The target is an SseB family protein from Nocardia.

Target sequence: MGDEDGVARFRSEVAAFYAGFGQSELLVSAFRDAVLFVPLTGDDRIFTSEVGGVHWICAFTSVEELAAYWQRRGAVTPPREYRYHTLRGDRLAEYAAGRAKPTGVMVDAVGTTPMAFPPAIQEDQKGTATVGVV

Starting nanobody sequence: QVKLQESGGGLVQPGGSLRLSCASSVPISRILLIGWYRQAPGKQRELVAGITNGGLTYYADSVKGRFTISRDDAKNTVFLQMNSLTTEDTAVYYCNALLFTPRGLQEYWGQGTQVTVSS

Here is the predicted structure of the unmutated complex.
Amino acid sequence: MGDEDGVARFRSEVAAFYAGFGQSELLVSAFRDAVLFVPLTGDDRIFTSEVGGVHWICAFTSVEELAAYWQRRGAVTPPREYRYHTLRGDRLAEYAAGRAKPTGVMVDAVGTTPMAFPPAIQEDQKGTATVGVV
Amino acid sequence: QVKLQESGGGLVQPGGSLRLSCASSVPISRILLIGWYRQAPGKQRELVAGITNGGLTYYADSVKGRFTISRDDAKNTVFLQMNSLTTEDTAVYYCNALLFTPRGLQEYWGQGTQVTVSS
């Protein structure tokens, strides 16, 4: 419902990157403001995958993108418990930063324009930090 | 299958610089994350730097301010500029790519390039 309006700017910034005109600062800002679907495990923890030594939270701009992800993982039917939260990107970034292991966010991983956000890099000073999602 | 070829390693004196390259057999615009890892003798492989398809970078604390990762989509190549090198940077450096494929999220490794920092 309101989530579709809450992701429009994010989708636009992602599209700009795929068209070759993206700006990382605008992308990060749009991500932080976006309202995303975040799947949960059966014990109500945020679902993650580990690849490349990094834990990845899989987040989605729509229920359709989430459903496509579960289909691609080989499930003919969705898991018996279809659990997810809707979370703003800034809250998701805070969650990822609090984890003991390096944790990034991957948005719309099976869609036509997936976008990765890396683990947070510890910042020494404001203004010198490389853009980090978490 | 994605193939990654590292180059640019070698012998350098402390305080010197090297620029590593990772050439990809597929367009790097399709690669979600490209990372540089290193492994020194007797140590575990560690992530040193990474760059995403959104141009977002991160660095390990041990190299922040000295190393710069960048990408050139036209050359299909990712670079690691290494400045102010010390003997503790001596290692084999590996390029790693993370892609989403019909088989799911997959990672690919290069063969590695040796960097030796010695007087």

All structures and outcomes here come from computation, and no affinity has been measured.

The first design changes the binder from L to N at position 32 in CDR1 and from G to A at position 54 in CDR2. The predicted effect is positive. L32 lies against target M106 and P114, whereas N32 only grazes the surface. A54 keeps the backbone hydrogen bond to target S24 and adds nonpolar contact with F17 and M115. Binder N53 loses its hydrogen bonds to the target backbone, while binder F100 reaches target P114 and A116. Neither change can be credited alone, and both enter the working design.

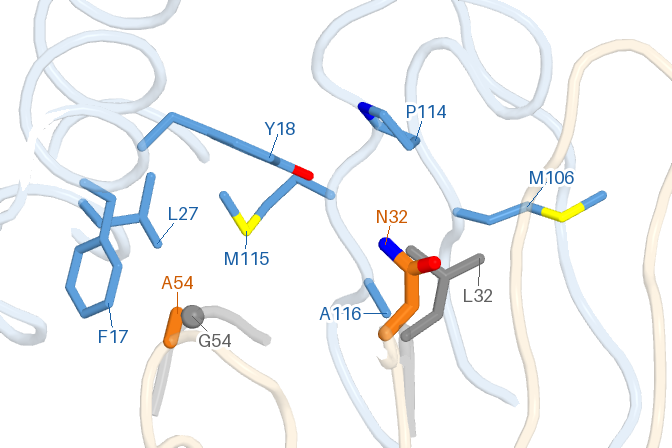
L to N at 32 and G to A at 54 near target F17, M106 and M115, with old side chains gray, new ones orange and target residues blue. These views use one predicted model apiece and draw its polar contacts as dashes; some don't hold up in repeat predictions, and the text doesn't count them.

Changing F to Y at position 100, in CDR3, brings a predicted loss. F100 rests on target M106, A109, P114 and A116, and the tyrosine keeps only M106 and A109. Its hydroxyl is probably a poor match for this nonpolar patch. F100 stays.

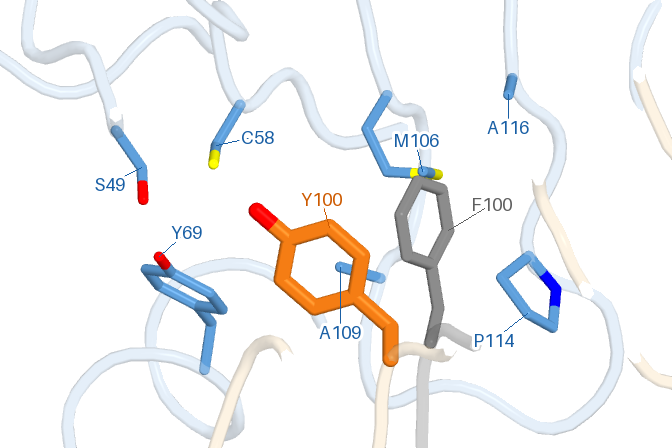
F to Y at 100, beside target M106, A109, P114 and A116.

With Y to W at position 58, in CDR2, the modelled interaction gets weaker. Y58 touches target P119 and I121. The tryptophan keeps P119 and trades I121 for P102 and P118. The larger ring may be awkward to fit against this proline-rich loop, and it is not kept.

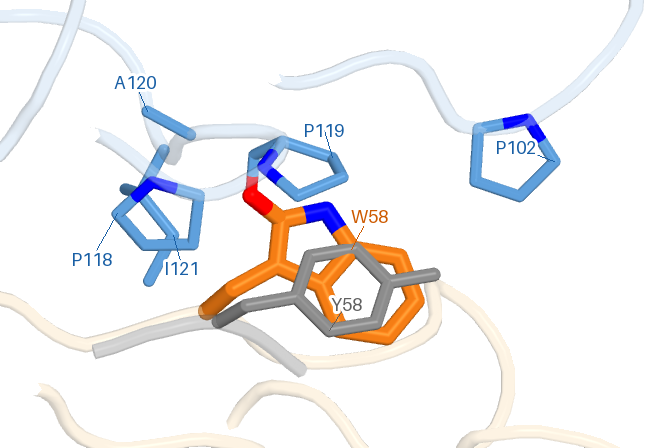
Y to W at 58, near target P102, P118, P119 and I121.

Y to S at position 58 scores above the working design. Serine gives up target I121, but sits against P118 and hydrogen bonds to the backbone of P119. A short polar side chain seems to suit the exposed backbone here better than an aromatic ring. S58 is carried forward.

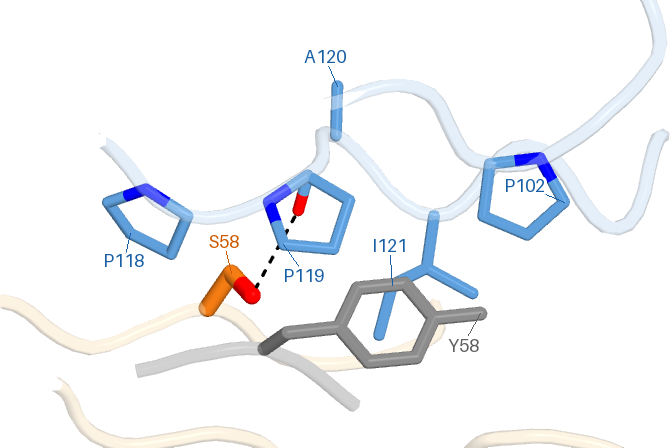
Y to S at 58, near target P118, P119 and I121.

The next design changes L to E at position 56, also in CDR2, and the predicted loss is large. Leucine nestles among target S24, V28, F117 and P118, while the glutamate version has no reliably modelled binding position. Burying a charge in this mostly hydrophobic site is likely to be costly. L56 remains.

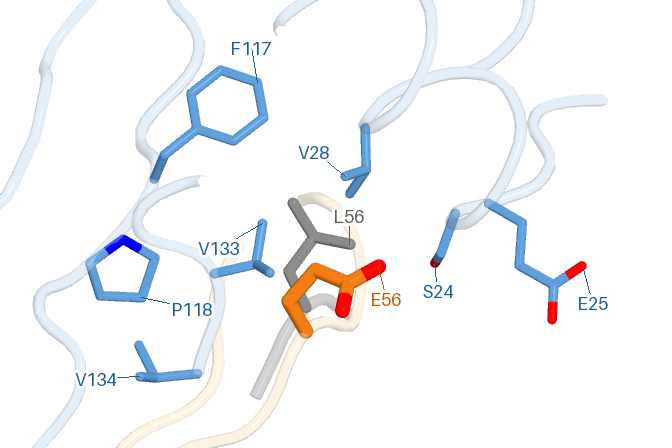
L to E at 56, among target S24, V28, F117 and P118.

Y to H at position 59, in CDR2, leaves the prediction about level. Either ring only brushes target I121, so there is probably little at stake. The working design keeps Y59.

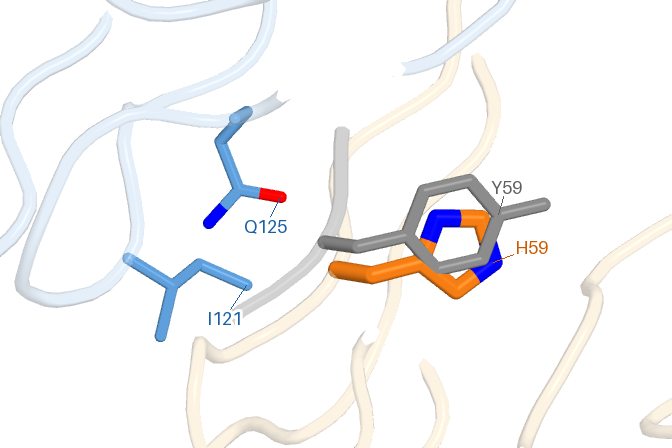
Y to H at 59, near target I121 and Q125.

In CDR3, L to N at position 98 gives a predicted gain. Leucine leans on target V51 and W56, whereas asparagine hydrogen bonds to W56. Binder N32, L33 and L47 also gain contact with target M106, V54 and P102, respectively, while binder Y37 and A54 lose their hydrogen bonds. The benefit may come from both the new polar contact and this resettling. N98 joins the working design.

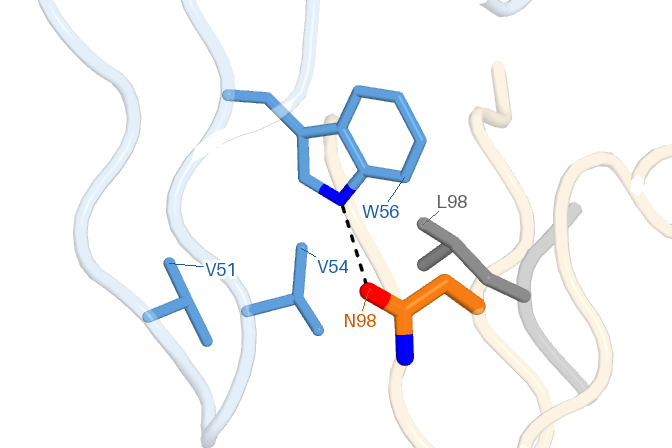
L to N at 98, beside target V51, V54 and W56.

A design pairing L to D at position 33, in CDR1, with S to G at position 58 scores far below the working design. The complex can no longer be modelled with confidence. Aspartate puts a charge where leucine meets target V54, W56 and P119, and glycine removes the side chain that bonds to the P119 backbone. Either could be responsible, and both are dropped.

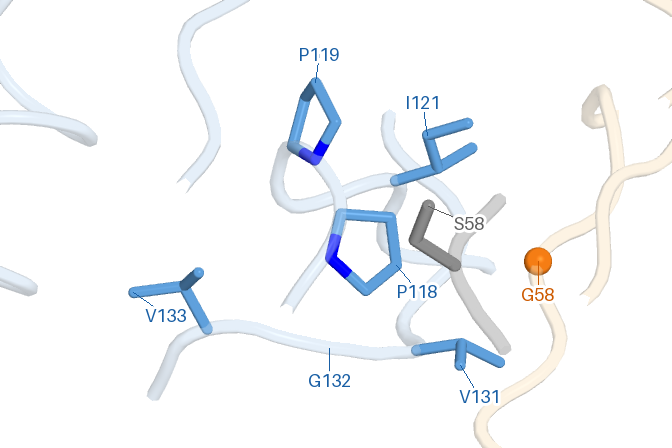
S to G at 58, near target P118, P119 and I121.

For L to F at position 33, the predicted effect is roughly neutral. Phenylalanine retains target W56 and P119 and exchanges V54 for P118, while binder F100 and L105 pick up target S49. The site appears to accept either hydrophobic side chain. L33 is retained.

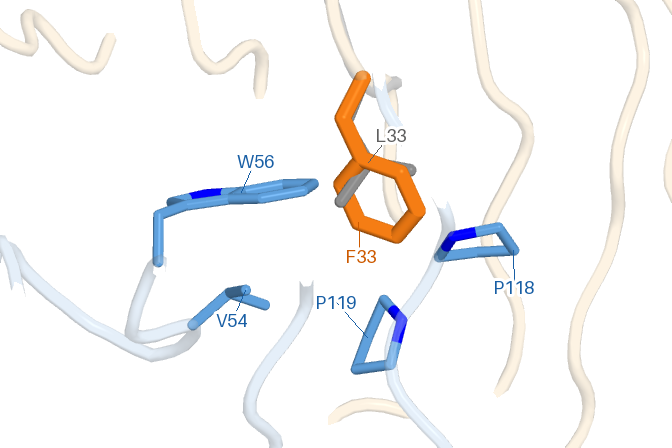
L to F at 33, among target V54, W56, P118 and P119.

Changing F to K at position 100 makes the modelled interaction much weaker. In the working design, the ring now lies against target W56, C58, M106 and A109. Lysine keeps only A109 of these and reaches V110 and P114 instead, and the whole binder shifts. A flexible, charged chain probably cannot replace the ring as a hydrophobic anchor, so F100 stays.

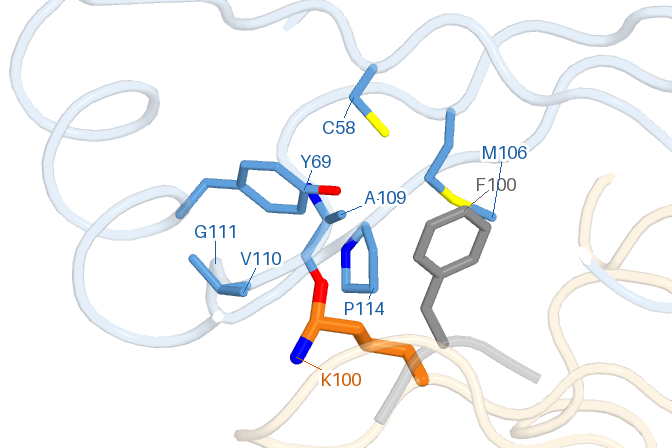
F to K at 100, near target C58, M106, A109, V110 and P114.

R to S at position 30, in CDR1, scores about the same as the working design. Neither residue makes lasting contact with the target, which likely explains why the charge matters so little. R30 is left in place.

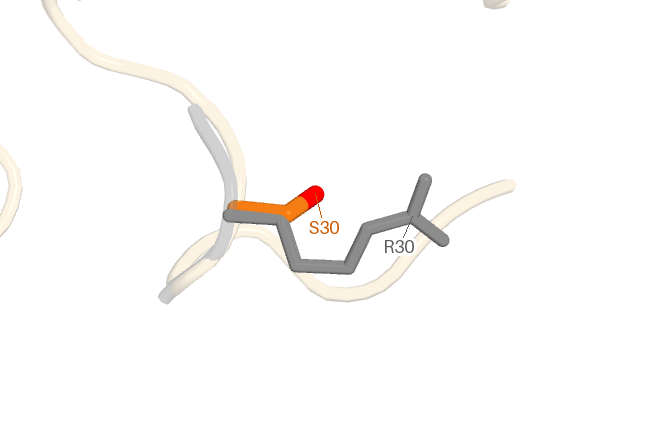
R to S at 30, with no target residue close enough to draw.

With T to S at position 52, in CDR2, the prediction is essentially unchanged. Threonine touches target A116 and P118, and serine only P118. Contact with P118 also passes from binder S58 to binder L33. The methyl group seems dispensable, but the working design keeps T52.

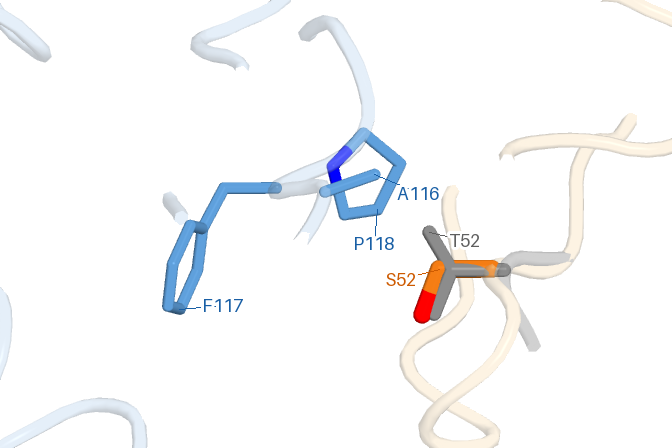
T to S at 52, beside target A116, F117 and P118.

The predicted effect of L to Y at position 56 is strongly negative. No dependable binding position emerges to replace the fit of leucine against target S24, V28, F117 and P118. Tyrosine is uncharged, so, taken with the glutamate result, this suggests that the site selects for size and shape as well as nonpolar character. The change is discarded.

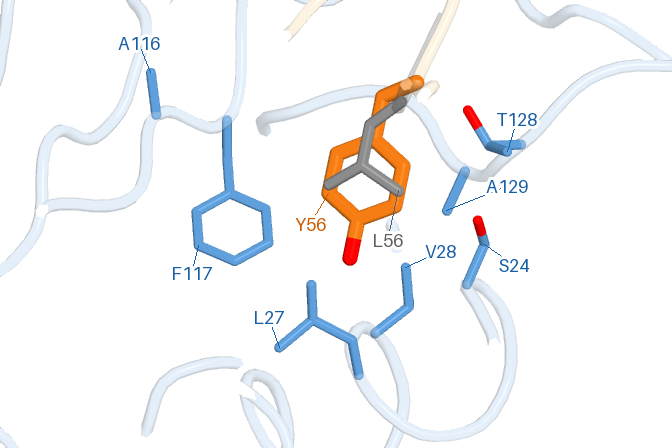
L to Y at 56, near target S24, L27, V28 and F117.

Combining N to L at position 32 with T to S at position 52 produces a predicted loss. Binder residue 32 moves from target M106 to A116. Binder S52 and N53 gain hydrogen bonds to the target backbone, but binder F100 comes away from target W56, C58 and M106, which may outweigh them. Since S52 alone is about neutral, the return to leucine is the likelier cause, alone or through the pairing. Neither change is kept.

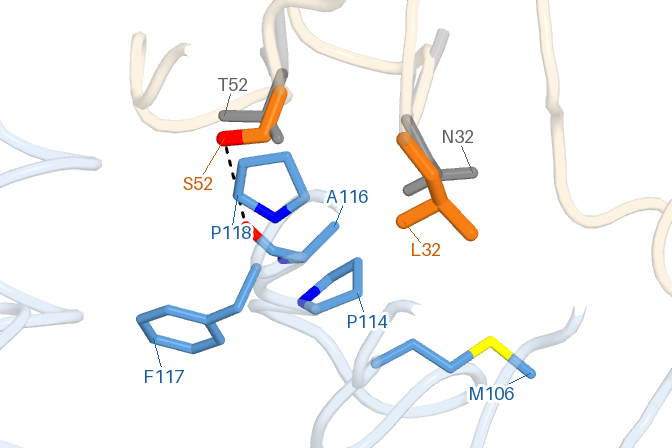
N to L at 32 and T to S at 52, near target M106, P114, A116 and P118.

Another design takes L to E at position 33 and L to A at position 56. It scores far below the working design, and its placement on the target is uncertain. Glutamate brings a charge to the patch around target V54, W56 and P119, while alanine probably leaves a gap beside V28 and F117. Their effects cannot be separated, and both leucines stay.

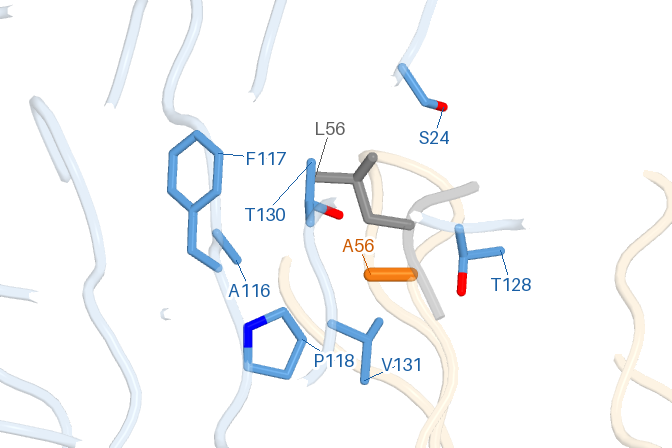
L to A at 56, near target S24, F117 and P118.

After T to I at position 52, the modelled interaction is weaker. Isoleucine keeps target A116 and P118 and adds F117, so the contacts alone do not explain the loss. Given that serine is tolerated, the position may prefer a small side chain with a hydroxyl. T52 remains.

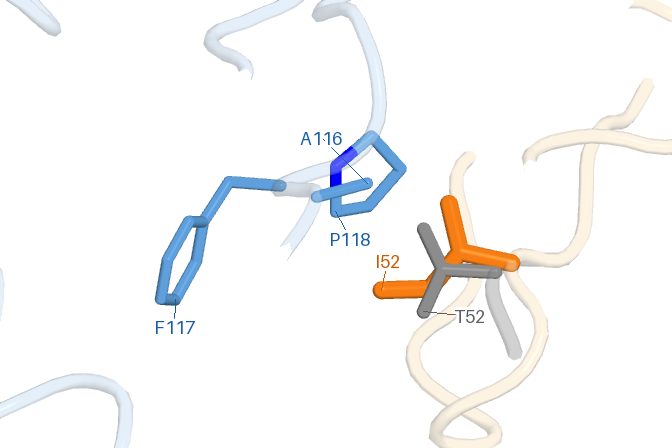
T to I at 52, against target A116, F117 and P118.

The best design overall carries L to N at position 32, G to A at position 54, Y to S at position 58 and L to N at position 98. It scores far above the starting nanobody, and its interface is predicted with confidence.

Final sequence: QVKLQESGGGLVQPGGSLRLSCASSVPISRINLIGWYRQAPGKQRELVAGITNAGLTSYADSVKGRFTISRDDAKNTVFLQMNSLTTEDTAVYYCNANLFTPRGLQEYWGQGTQVTVSS

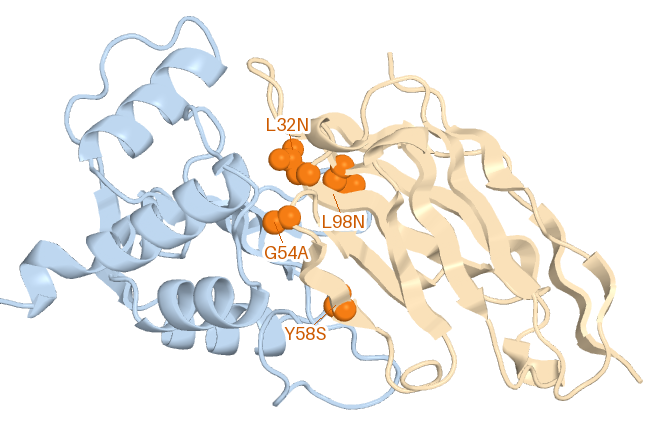
The final complex, with the target pale blue, the binder pale orange and side chains that differ from the start as orange spheres.

The predictions favor a binder with well-fitted hydrophobic anchors. Position 56 is best served by leucine against target V28, F117 and P118, and position 100 by phenylalanine against target W56, C58, M106 and A109. Position 33 accepts leucine or phenylalanine beside target W56 and P119.

Around these anchors, the predictions favor compact polar residues: serine at 58 for the target's P119 backbone, asparagine at 98 for target W56, and threonine or serine at 52. N32 and A54 are favored as a pair, with alanine meeting target F17 and M115. Binder positions 30 and 59 appear to matter little.

The changes to avoid are a charge or a tyrosine at 56 or 100, a large ring at 58 and isoleucine at 52. Acidic residues at 33 also look risky, although they appear only alongside other changes.